Student: The target is the NUDIX family ADP-ribose pyrophosphatase YjhB from Lihuaxuella thermophila.

Target sequence: MTSNHKVCNLIGNRSFMVVGSSVLVINEKGQLLLQQKKESAWCLPGSLMELGETLEETARRAVYEEAGLVIGSLQLLRVFSGKKYIFRFEESEAYAVTAVYVTRDILGEITKDEVETNQVQYFDFTMLPENIESEDKDFIQTYLKRTLPSVPH

Starting nanobody, numbered sequentially: EVQLVESGGGLVQAGGSLRLSCAASGRTLDNYYVGWFRQAPGKERTFVARISTSEGFTYYADSVKGRFTISRDNAKNTVYLQMNSLKPEDTAIYYCAAELKIRWDLVVDYWGQGTQVTVSS

Tutor: However plausible they seem, the structures and binding effects here are all computed, not measured.

Student: I'm curious whether T53W, Y59F and L100I together leave the target bound more firmly than the starting nanobody does.

Tutor: Yes, far more firmly, the predictions say. In the binder's CDR2, Tyr59 lies against target Glu39 and Ser40 and hydrogen bonds to the Ser40 backbone. Phe59 gives up that bond but extends its packing to Ala41. In CDR3, Leu100 touches target Phe89, whereas Ile100 meets Phe87. Neither Thr53 nor Trp53 makes a lasting contact.

Elsewhere, binder Asn31 gains contact with target Phe87, Tyr32 with the Arg88 backbone, and Tyr33 with Ser40, while binder Glu55 and Lys101 lose salt bridges. Better fit may outweigh those losses, though no single substitution can take the credit. All three carry forward as the running best.

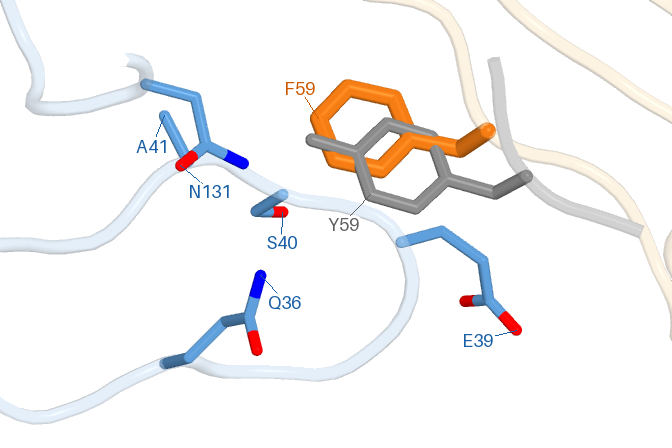
Y59F is shown near target Glu39, Ser40 and Ala41, with the old side chain gray, the new one orange and target residues blue. Only one of the repeated predictions is pictured each time, with dashes for its possible hydrogen bonds; the text goes by what most predictions agree on, which may be fewer bonds.

Student: True or false: Y32M would cost the binder some of its binding.

Tutor: True, binding is predicted to drop. Tyr32 in CDR1 hydrogen bonds to the backbone of target Arg88, while methionine, which has no hydroxyl, finds no stable partner. Binder Lys101 regains a salt bridge with target Glu133, but binder Ile100 and Ile102 both leave target Phe87. The tyrosine may help position the neighboring loop, and it stays.

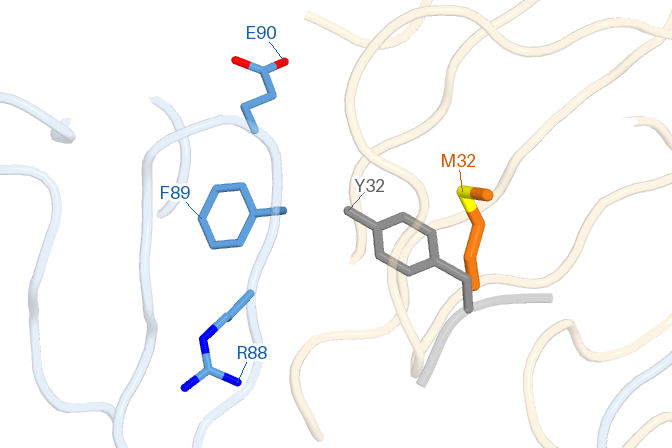
Y32M is shown with target Arg88, Phe89 and Glu90.

Student: Should I expect F57I to boost binding?

Tutor: No, expect a steep decline. Phe57 in CDR2 rests against target Ala41, Glu130 and Asn131. The mutant cannot be placed reliably on the target, so its contacts are unknown. Perhaps a broad, flat ring spans these two target loops in a way that branched isoleucine cannot.

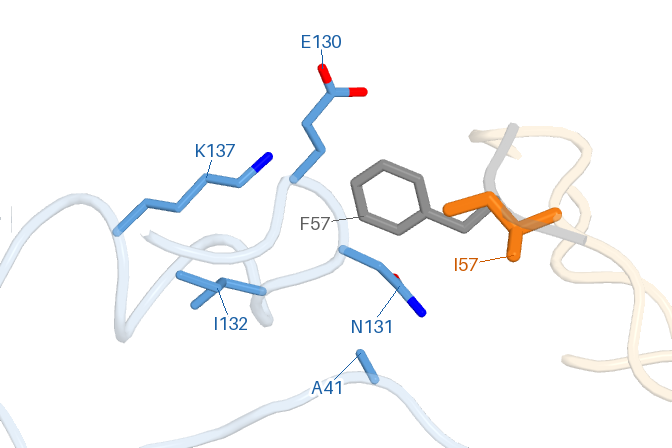
F57I is shown with target Ala41, Glu130 and Asn131.

Student: Does binding survive Y32F, Y33M and I102L intact?

Tutor: No, predicted binding weakens greatly, and no dependable complex emerges. In the running best, binder Tyr33 touches target Ser40 and hydrogen bonds to Glu133 and the Ala41 backbone, while binder Ile102 sits against target Phe87 and Phe89. The mutant removes the hydroxyls of both Tyr32 and Tyr33 and reshapes a hydrophobic contact. Any of these could contribute.

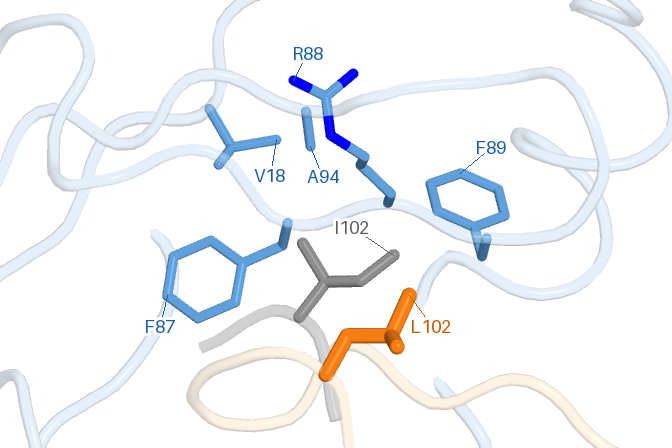
I102L is shown with target Val18, Phe87 and Phe89.

Student: True or false: compared with the running best, I102Y changes binding very little.

Tutor: False; modelled binding deteriorates sharply. Where Ile102 contacts target Phe87 and Phe89, tyrosine contacts Phe87 and Leu48. Binder Ile100 picks up Phe89, but binder Arg50 and Lys101 lose their hydrogen bonds to target Ser40, and Arg50 stops packing against Glu39. The larger ring may shift the binder enough to loosen its hold on that loop.

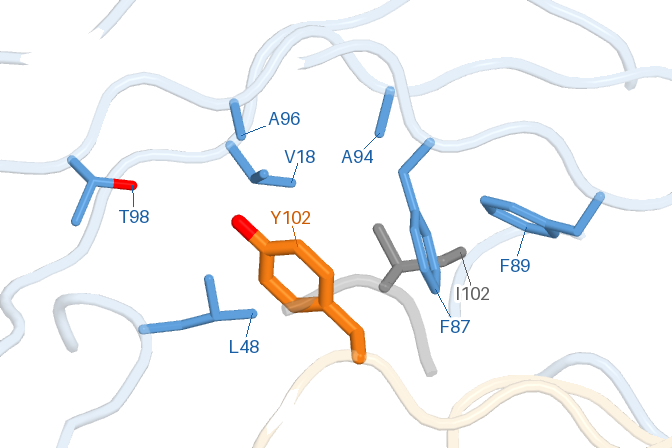
I102Y is shown with target Leu48, Phe87 and Phe89.

Student: I'd like your insight on whether F59Y, R103Q and D109L leave the target bound more firmly than the running best does.

Tutor: No, far less firmly in the predictions, with no trustworthy arrangement to inspect. Arg103 in CDR3 forms a salt bridge with target Asp136, hydrogen bonds to Ser22 and lies along Phe87, Ala96 and Phe139. Glutamine is shorter and uncharged. Since binder Asp109 has no persistent contact and F59Y restores the starting residue, R103Q is the natural suspect, though this mutant doesn't isolate it.

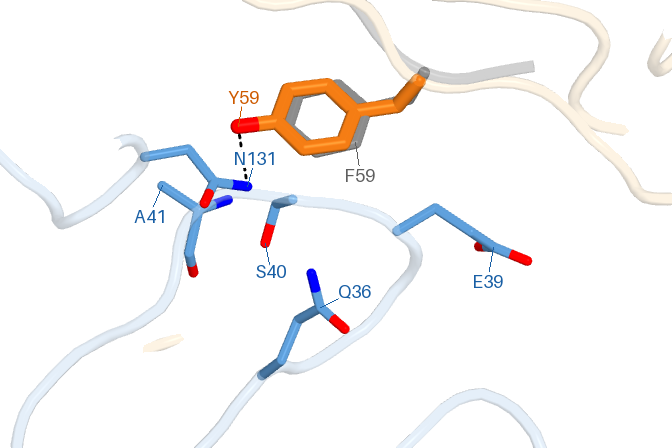
F59Y is shown with target Glu39, Ser40 and Ala41.

Student: True or false: Y33N, K101Y and V108K would cost the binder some of its grip.

Tutor: True, much of the predicted binding is lost, and the mutant's position is uncertain. Asparagine may be too short to reproduce Tyr33's bonds to target Ala41 and Glu133. Binder Lys101, which hydrogen bonds to target Ser40, becomes a bulky ring, and binder Val108, which touches target Phe89, becomes charged. Their effects can't be separated.

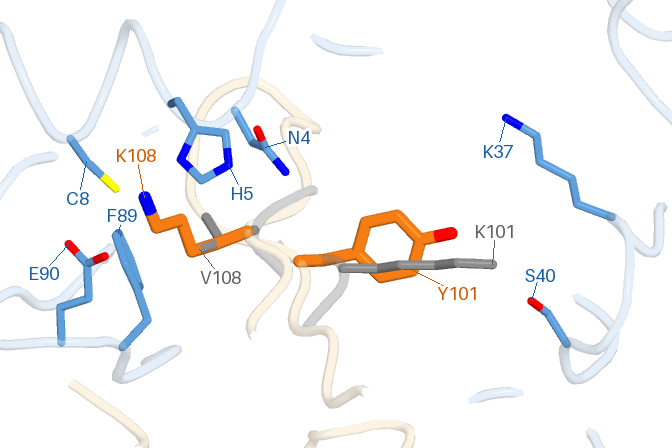
V108K and K101Y are overlaid on the earlier design's pose, near target His5, Ser40 and Phe89.

Student: Should I expect R103L to strengthen binding?

Tutor: No, expect a large decline, with no convincing bound structure. Leucine could offer some hydrophobic packing, but it cannot replace arginine's salt bridge to target Asp136 or its hydrogen bond to Ser22. This lone substitution suggests that the long reach and charged tip matter here.

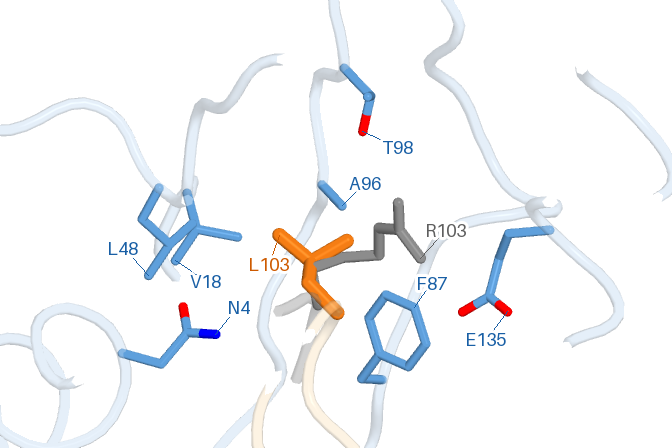
R103L is shown with target Phe87, Ala96, Thr98 and Glu135.

Student: Does binding come through R50K, E55T and I102Y intact?

Tutor: No, it is predicted to weaken severely, leaving the new contacts unresolved. Arg50 in CDR2 lies against target Glu39 and hydrogen bonds to its backbone and to Ser40, which lysine may not match. E55T removes a negative charge near target Glu133 but puts a hydrogen bond to Ser134 at risk. I102Y is already damaging alone, so the other two can't be judged.

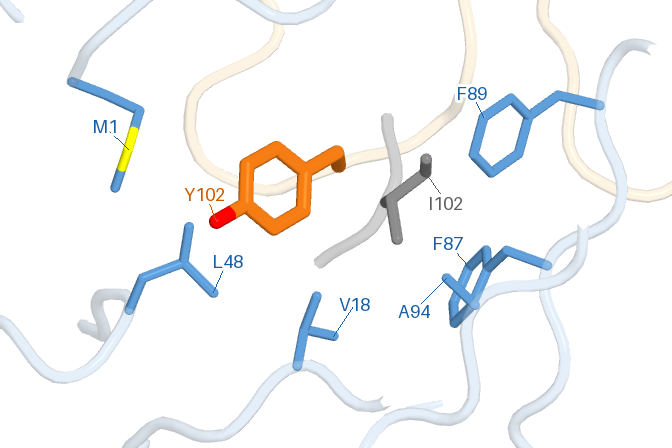
I102Y is overlaid on the earlier design's pose, near target Leu48, Phe87 and Phe89.

Student: True or false: R50G makes very little difference relative to the running best.

Tutor: False; computed binding deteriorates greatly, and the mutant has no reliable placement. Glycine removes the whole side chain that engages target Glu39 and Ser40. It also makes the backbone more flexible, which could add to the cost.

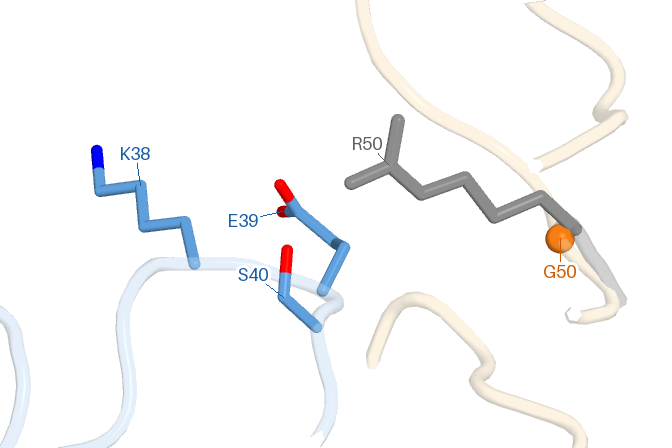
R50G is overlaid on the earlier design's pose, beside target Lys38, Glu39 and Ser40.

Student: I wonder whether Y33V holds the target more firmly than the running best does.

Tutor: No, the predicted hold is far weaker, and no clear binding mode appears. Binder Tyr33 links the target's Ser40 and Ala41 to Glu133 on another loop. Valine has neither the length nor the hydroxyl, so it probably cannot bridge them.

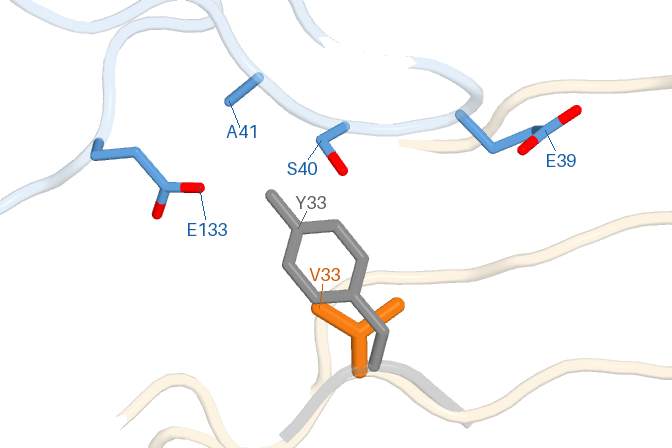
Y33V is overlaid on the earlier design's pose, beside target Ser40, Ala41 and Glu133.

Student: True or false: W104E would cost the binder some of its binding.

Tutor: False; it gains predicted binding. Trp104 in CDR3 contacts target Val19, Gly20, Gly46, Ser47, Leu48 and Thr98, with hydrogen bonds to Ser22 and the Ser21 backbone. Glu104 instead rests against target Lys37. Their opposite charges may suit each other, although no salt bridge is modelled between them.

Its neighbors also rearrange. Binder Arg103 leaves target Phe87 and reaches Gly46 and Ser47, binder Ile102 gains target Val18, and binder Asp105 loses its salt bridge to Lys37. Removing the bulky ring may let CDR3 settle more favorably. W104E joins the running best.

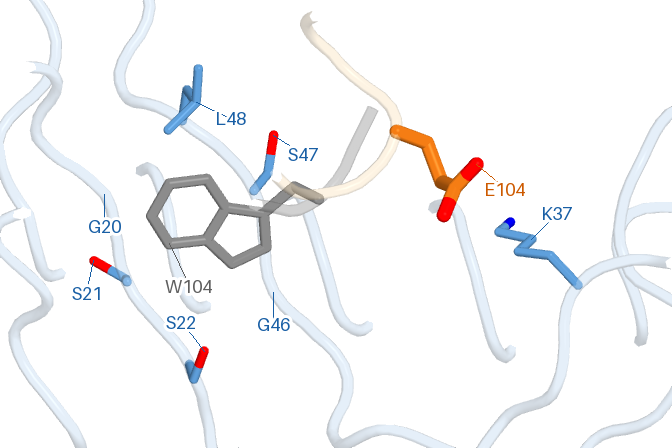
W104E is shown with target Ser22, Lys37, Gly46, Ser47 and Leu48.

Student: Should I expect a boost from R50L?

Tutor: No, expect a major decline, without a credible complex. Leucine retains some bulk, but its side chain cannot make Arg50's hydrogen bonds to target Glu39 and Ser40. Taken with R50G, this suggests that filling space is not enough here.

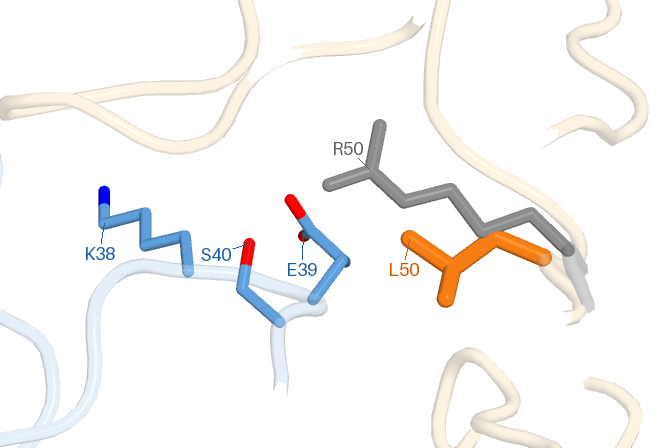
R50L is overlaid on the earlier design's pose, beside target Lys38, Glu39 and Ser40.

Student: Does binding survive F57N, I102W and D105F intact?

Tutor: No, it weakens drastically in the predictions, and the mutant's contacts can't be assigned. F57N removes the ring lying against target Ala41, Glu130 and Asn131. Tryptophan may crowd the spot where binder Ile102 meets target Val18, Leu48 and Phe87. Binder Asp105 now hydrogen bonds to target Ser47 and touches Leu48, and phenylalanine removes its polar group. The blame could be shared.

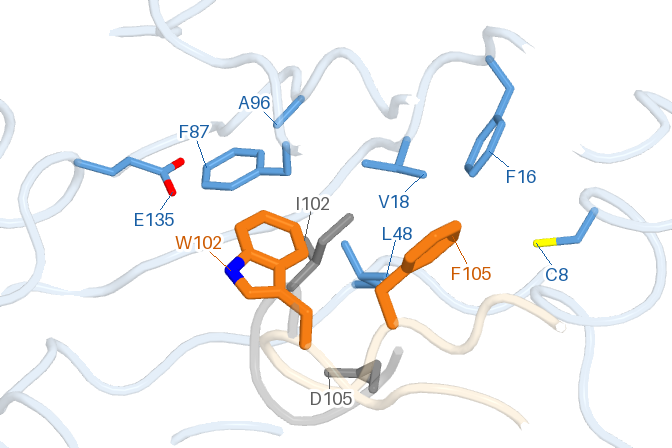
I102W and D105F are shown with target Val18, Leu48 and Phe87.

Student: True or false: compared with the running best, T28I changes binding very little.

Tutor: False; predicted binding falls steeply, and no well-defined complex results. Thr28 in CDR1 only grazes target Arg88, so the contacts don't explain a loss this large.

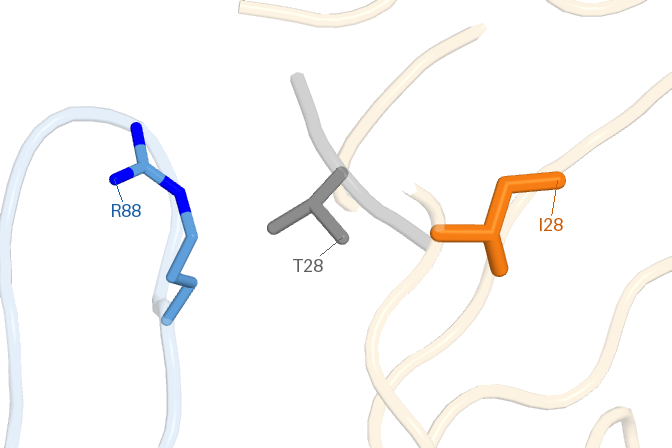
T28I is shown with target Arg88.

Student: I'm curious whether Y32N, F59I and L106V leave the target bound more firmly than the running best does.

Tutor: No, much less firmly by prediction, with the bound geometry left uncertain. Binder Tyr32 bonds to the target's Arg88 backbone, Phe59 covers target Glu39 through Ala41, and Leu106 touches target Phe89. Each replacement is smaller and may fall short of its partners, but none is tested alone.

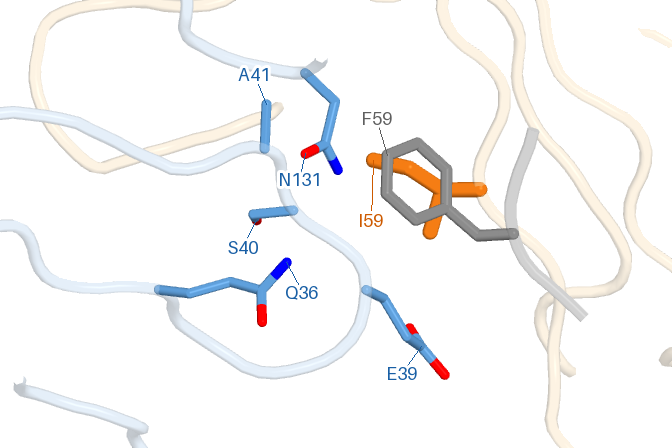
F59I is shown with target Glu39, Ser40 and Ala41.

Student: True or false: T28S would cost the binder some binding.

Tutor: False; predicted binding stays about the same. Serine loses the faint touch on target Arg88, while binder Arg27 gains a hydrogen bond to the backbone of target Ser92. Beside T28I, this hints that position 28 prefers a small polar side chain. With no clear gain, the running best keeps Thr28.

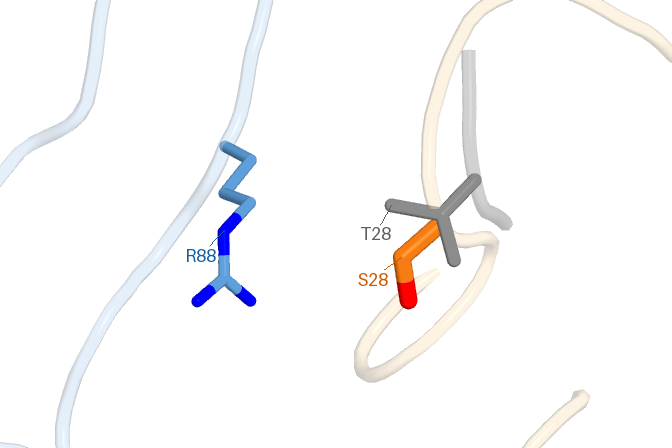
T28S is shown with target Arg88.

Student: Which design comes out best overall?

Tutor: The one carrying T53W, Y59F, L100I and W104E. It is predicted to bind far better than the start, with a confidently modelled interface.

Its sequence is: EVQLVESGGGLVQAGGSLRLSCAASGRTLDNYYVGWFRQAPGKERTFVARISWSEGFTFYADSVKGRFTISRDNAKNTVYLQMNSLKPEDTAIYYCAAEIKIREDLVVDYWGQGTQVTVSS

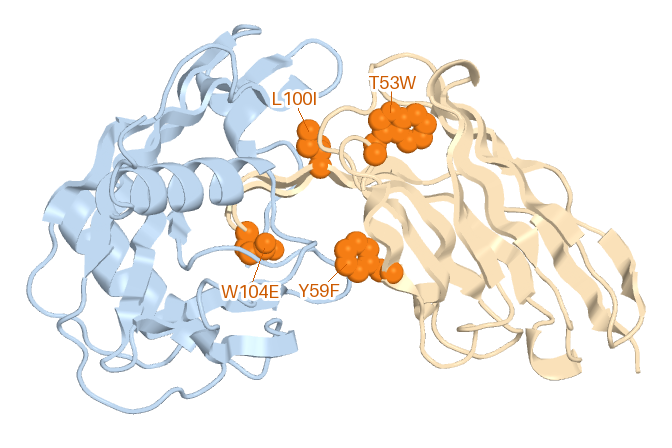
The final complex is shown with the target pale blue, the binder pale orange and the side chains from T53W, Y59F, L100I and W104E as orange spheres.

Student: So what does this target want from a binder?

Tutor: Around the target's Glu39 to Ala41 and Glu130 to Glu133 loops, the predictions favor aromatic rings and hydrogen bond donors with reach: binder Tyr33, Arg50 and Phe57. Phe59 also packs there, though its benefit appears only alongside Trp53 and Ile100.

At the target's hydrophobic surface of Val18, Leu48, Phe87 and Phe89, they favor moderately sized aliphatic side chains. The evidence is clearest for binder Ile102, with Ile100, Leu106 and Val108 packing nearby and Tyr32 bonding to the adjacent target backbone. They also favor arginine at binder position 103, pairing with target Glu135 and Asp136, and glutamate over tryptophan at 104, despite tryptophan's more extensive contacts.

They argue against stripping the charged, hydrogen bonding groups from binder positions 50 and 103, removing the rings at 32, 33 or 57, putting a large aromatic at 102, or placing isoleucine at 28.